Engineer: The target is a PIN domain-containing protein from Streptosporangiales: MPFSAVLDACVLYPNALRDTLLRVAEAGIYQPLWSERILAEVRGALLRNGLPELNVDRTLSFVRAAFPEAMVEGWEPLEDSMGNHVKDRHVLAAAVRGHADVIVTSNLRDFTSAACEPWDVEVQHPDTFLLYELELAPAVILNVLREQASSTGKPPHRSMTLEDVLASLENCGAPVFVSAVRSWLRR

The starting minibinder is: MELTKEQFKKQLNYAKASGYSIDNLAQMDHGLEIAYDVYDEEEFEELSDEFYELLEEYKEENK

Analyst: All structures and binding effects here come from computation, not measurement.

Engineer: The first trial combines S18N, V38I and E41D in the binder. What happens?

Analyst: S18 hydrogen-bonds to the target's N15 backbone, V38 rests against target L51, N55 and V56, and E41 grazes target K154. Predicted binding is reduced. No reliable pose emerges to explain why, and the starting design remains the template.

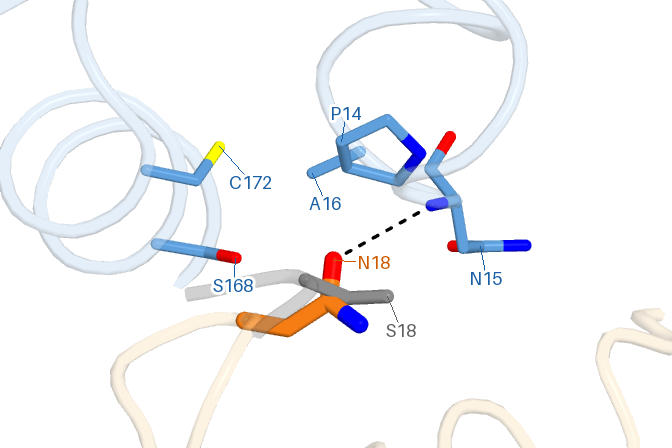
S18N near target P14, N15 and A16, with the old side chain gray, the new orange and target residues blue. Here and below, any dashes link polar atoms that lie close in one sampled model; only those that persist from model to model count as bonds in the text.

Engineer: What about S18L, H30W and Y39S?

Analyst: S18 meets target P14 and N15, H30 lies along target H157 to M160, and Y39 touches target P52. The variant ranks far worse and cannot be placed confidently. Added bulk may interfere, but no mutation is isolated.

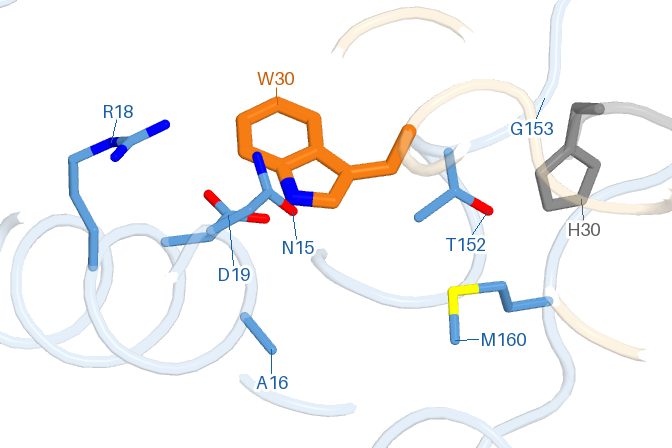
H30W laid onto the earlier pose, near target N15, T152 and M160.

Engineer: And G31F, in the second helix?

Analyst: G31 has no lasting target contact. The variant scores below the template, with an uncertain pose, so contacts offer no explanation.

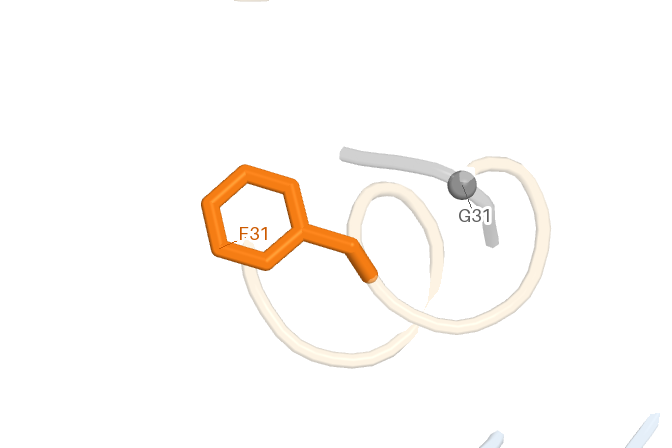
G31F laid onto the earlier pose.

Engineer: What does Q11V do in the first helix?

Analyst: Q11 hydrogen-bonds to the backbone of target N49 and G50. Predicted binding is greatly improved, and this becomes the template. V11 makes no steady contact, but the binder shifts: A17, N24 and L25 reach target Y13, D164 and R158, respectively, while M28 and D37 lose contacts. Releasing the glutamine's bonds may allow a better overall fit.

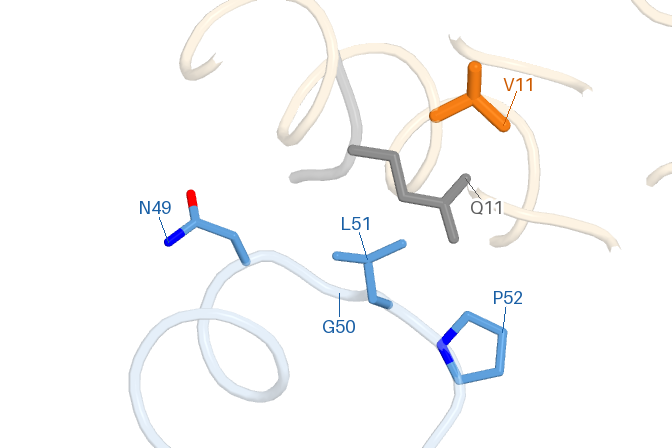
Q11V beside target N49 and G50.

Engineer: Next is V38I alone.

Analyst: In the shifted pose, this loop valine has no regular target partner. The variant ranks worse. Isoleucine finds no partner either, and binder A17 leaves target Y13, suggesting an indirect effect.

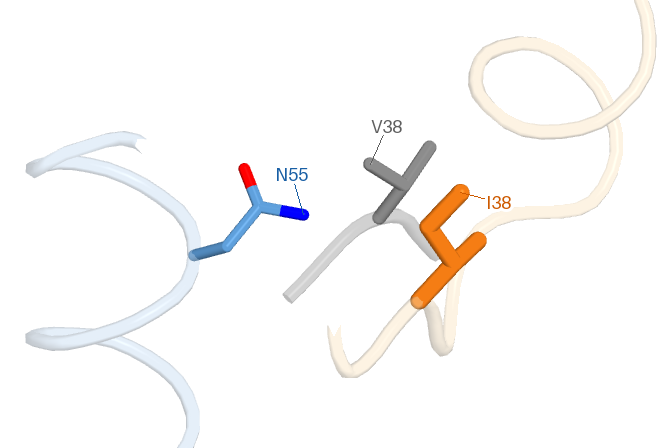
V38I near target N55, with the old binder laid onto the new pose.

Engineer: And S18N alone?

Analyst: S18, at the end of the first helix, still bonds to the target's N15 backbone. The mutation is predicted to diminish binding sharply, leaving no dependable pose to interpret.

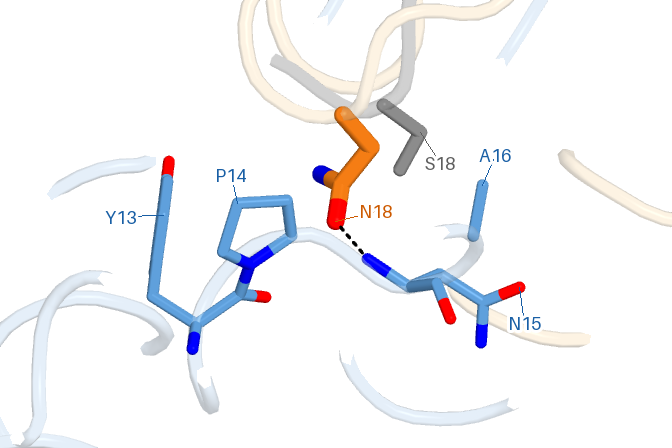
S18N beside target Y13, P14, N15 and A16.

Engineer: What if S18N comes with G31L and A35V?

Analyst: S18 has that same bond, G31 lacks a partner, and A35's backbone bonds to target N55. This design is predicted to bind much more tightly, and all three mutations carry forward. N18 packs against target P14 and A16 and hydrogen-bonds to N15, A16 and S168. V35 adds hydrophobic contact with target L51, while L31 makes no steady contact. Since S18N alone hurts, its companions may help position the asparagine.

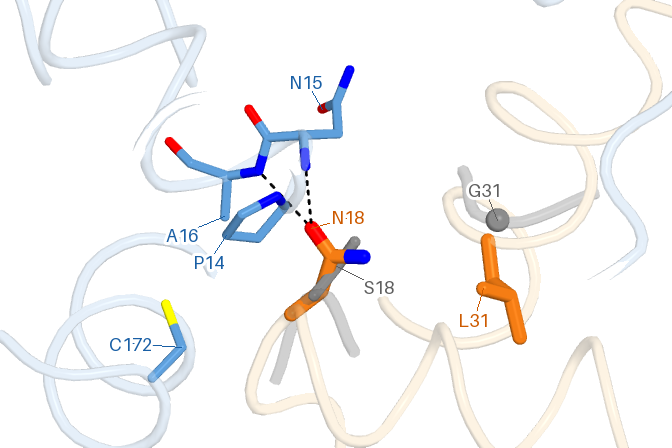
S18N and G31L, with target P14, N15, A16 and C172.

Engineer: How does V38L fare?

Analyst: V38 now bonds through its backbone to target H157. Predicted binding is essentially unchanged, so the template stays. Leucine only brushes H157, and binder Y39 loses its contact there, suggesting these contacts are dispensable.

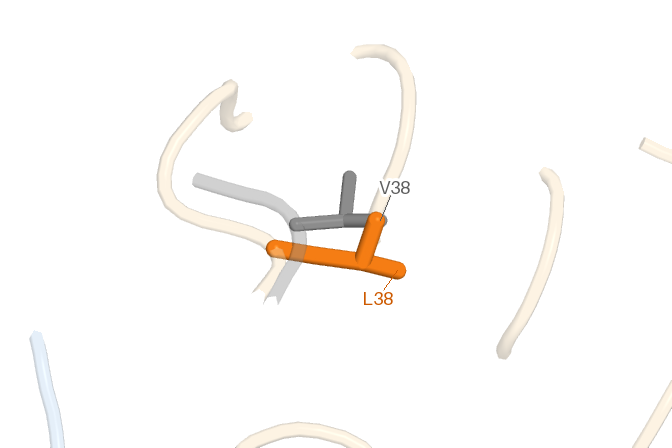
V38L in the binder.

Engineer: Now Q27E, E33Q and I34Y, all in the second helix.

Analyst: Q27 bonds to the backbone of target D164, E33 to those of target G153 and K154, and I34 touches target N15. The variant scores far below the template. Each new residue forms a hydrogen bond, but E27 puts negative charge beside D164, and Q33 lacks the glutamate's backbone bonds. Either could contribute.

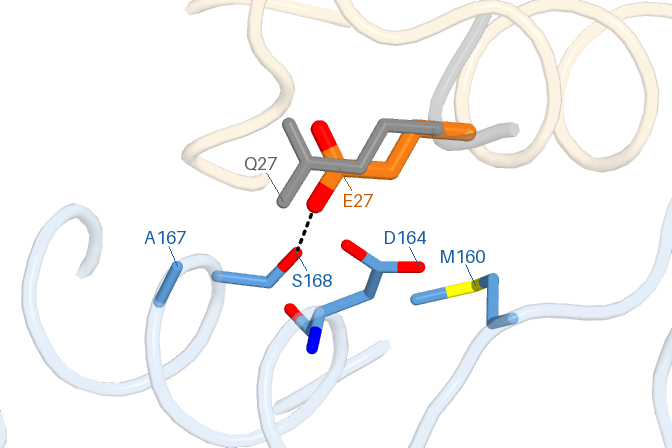
Q27E near target M160, D164 and S168.

Engineer: What about Y14I, Q27M and D37V?

Analyst: Y14 nestles among target Y13, P14, L46 and L51, Q27 meets target M160 and D164, and D37 forms a salt bridge with target R58. Predicted binding is greatly reduced. I14 sits against target N49, G50 and L51, and all three positions lose polar bonds, so the cost may be shared.

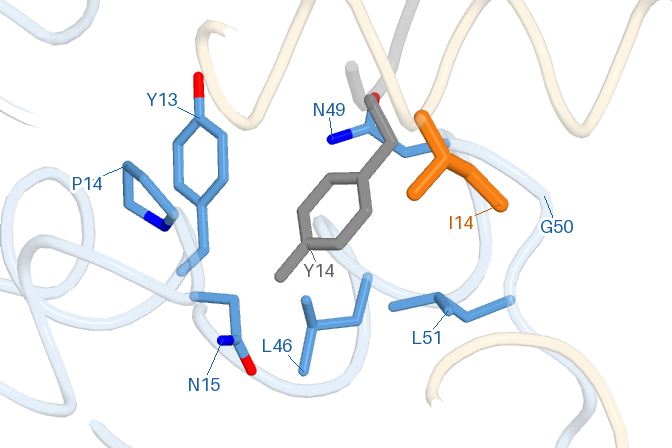
Y14I among target Y13, P14, L46 and L51.

Engineer: And K10S, N24K and A26R?

Analyst: K10 lies against target N49 and G50, N24 bonds to target D164, and A26 touches target M160. This ranks far worse, although K24 forms a salt bridge with D164 and R26 bonds to the target's S159 backbone. Lost contacts with target G50 and R158 may outweigh those gains.

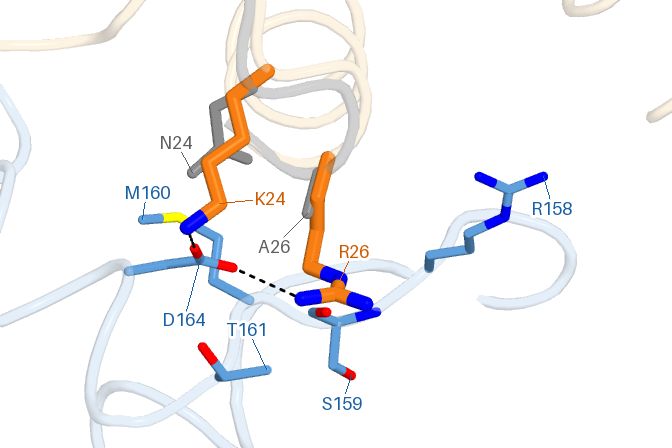
A26R and N24K near target S159, M160 and D164.

Engineer: What does F44Y do in the third helix?

Analyst: F44 leans on target P156 and H157. The variant scores about level with the template and is not kept. Tyrosine preserves both contacts, its hydroxyl apparently adding little.

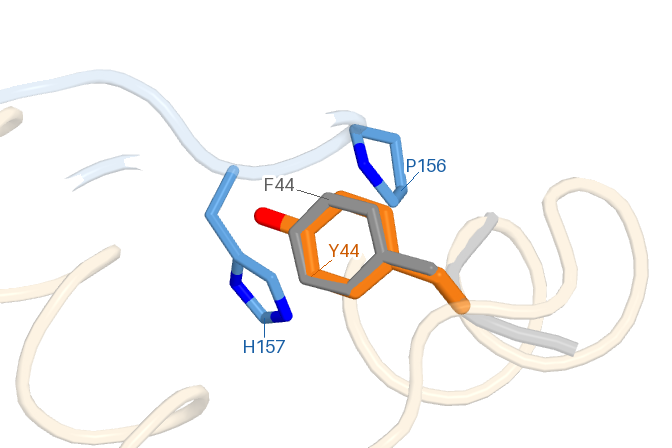
F44Y beside target P156 and H157.

Engineer: And Y14I by itself?

Analyst: Besides packing its ring, Y14 hydrogen-bonds to the backbone of target Y13 and N15. The variant is predicted to bind much more weakly. Isoleucine touches only target N49 and L51. Shorter and lacking a hydroxyl, it probably cannot replace a residue that both fills a hydrophobic site and satisfies backbone groups.

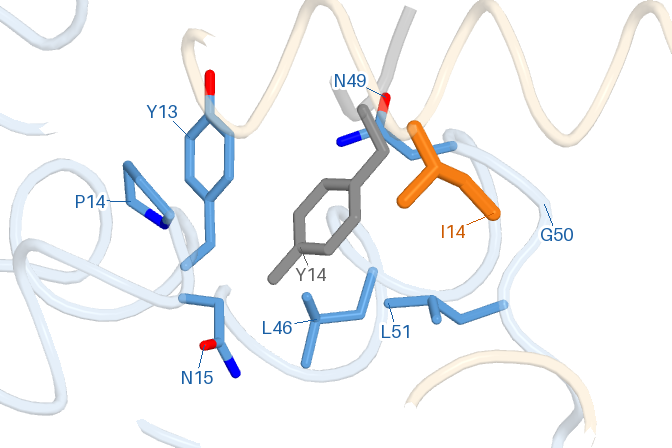
Y14I with target Y13, N15, N49 and L51.

Engineer: Next come Q7L, G19D and F44N.

Analyst: Q7 bonds to target G50, G19's backbone to target N171, and F44 rests on target P156 and H157. The combination ranks far worse, with no trustworthy pose. The binder's loop may need glycine's flexibility, though this trial cannot establish that.

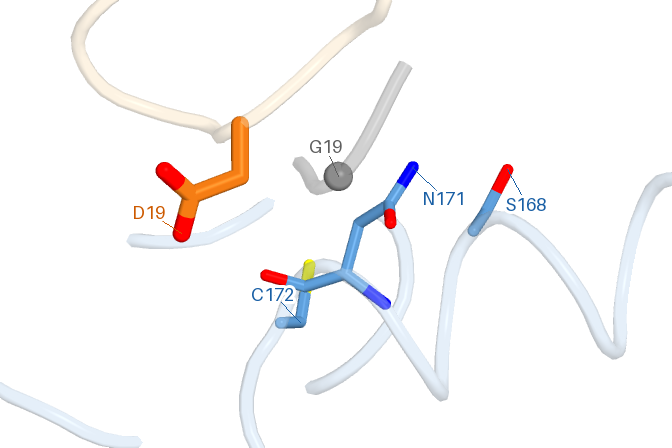
G19D near target S168, N171 and C172.

Engineer: How about K10L, A17I and N18G?

Analyst: K10 contacts target N49 and G50, A17 target Y13, and N18 target P14 to A16 and S168. Predicted binding is reduced. L10 and I17 keep those partners, but G18 retains only the backbone bond to S168, making the missing amide a plausible cause.

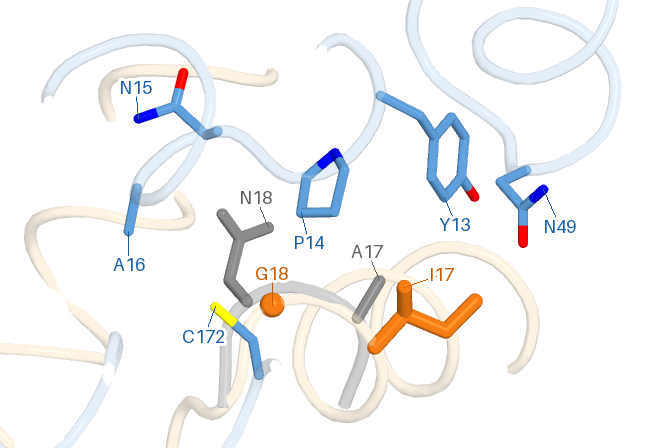
N18G and A17I near target Y13, P14, N15 and A16.

Engineer: What happens with V11Q, N18S and Y36F?

Analyst: V11 skims target N49, N18 holds the contacts just described, and Y36 meets target P52 and N55. The variant scores below the template. Q11 makes only glancing contact, S18 keeps just the bond to target N15, and F36 disengages. Any of the three might contribute.

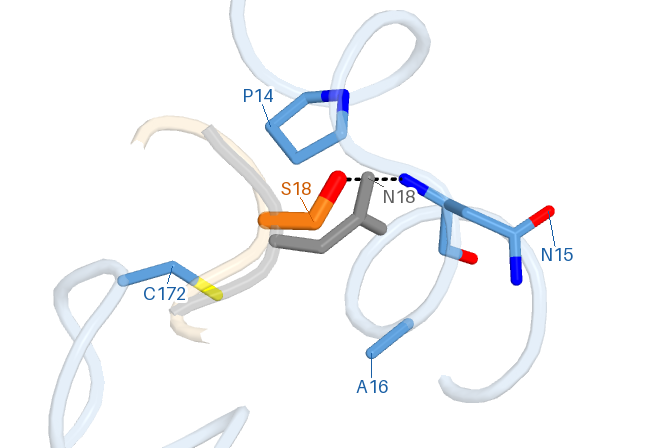
N18S beside target P14, N15 and A16.

Engineer: And N18M, D29T and Y39F?

Analyst: N18 bonds to the target backbone, D29 forms a salt bridge with target R158, and Y39 covers target K154, P156 and H157. These mutations are predicted to diminish binding greatly. M18 still packs but lacks the amide's bonds, T29 loses the bridge, and F39 hardly reaches the target. The losses may add up.

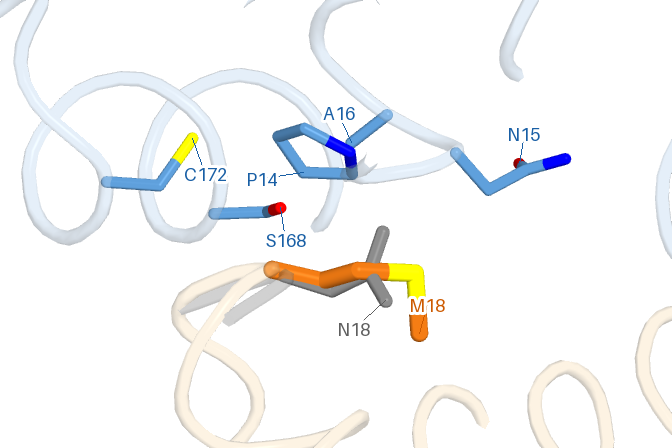
N18M near target P14, N15, A16 and S168.

Engineer: What about F44Q?

Analyst: F44's ring sits against target P156 and H157. Predicted binding is about the same, and the template stays. Glutamine merely grazes H157 while other contacts rearrange, so the ring seems unnecessary.

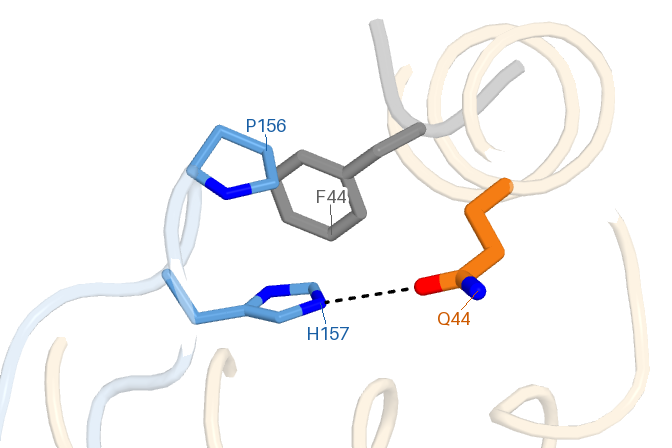
F44Q beside target P156 and H157.

Engineer: Which design is best overall?

Analyst: The one carrying Q11V, S18N, G31L and A35V ranks far better than the start, with a confidently predicted interface: MELTKEQFKKVLNYAKANGYSIDNLAQMDHLLEIVYDVYDEEEFEELSDEFYELLEEYKEENK

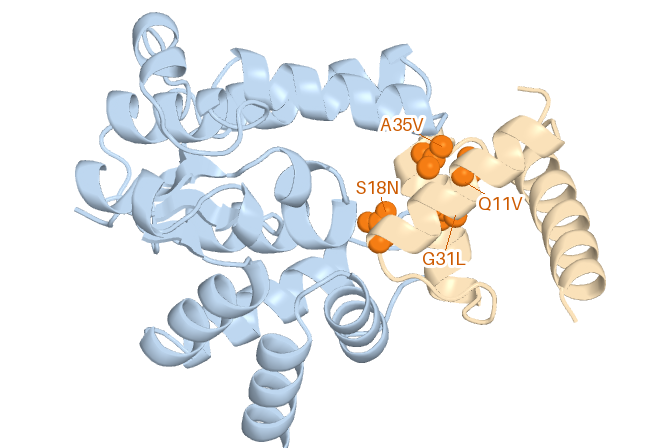
The final complex, with the target pale blue, the binder pale orange and mutated side chains as orange spheres.

Engineer: What does this target want from a binder?

Analyst: The predictions favor tyrosine at binder position 14, packing against target Y13, P14, L46 and L51 while bonding to the backbone. Asparagine at 18 extends that bonding, but is favored only in the company of L31 and V35. At 11, valine is preferred to glutamine, apparently through the pose it permits.

Less certainly, because the evidence comes from combined mutations, they favor keeping binder G19, a neutral Q27 beside target D164, and acidic D29 and D37 opposite target R158 and R58. Binder position 44 tolerates tyrosine or glutamine, and 38 tolerates leucine. They argue against trading the hydrogen-bonding side chains at 14 and 18 for purely hydrophobic ones, and probably against placing negative charge beside target D164.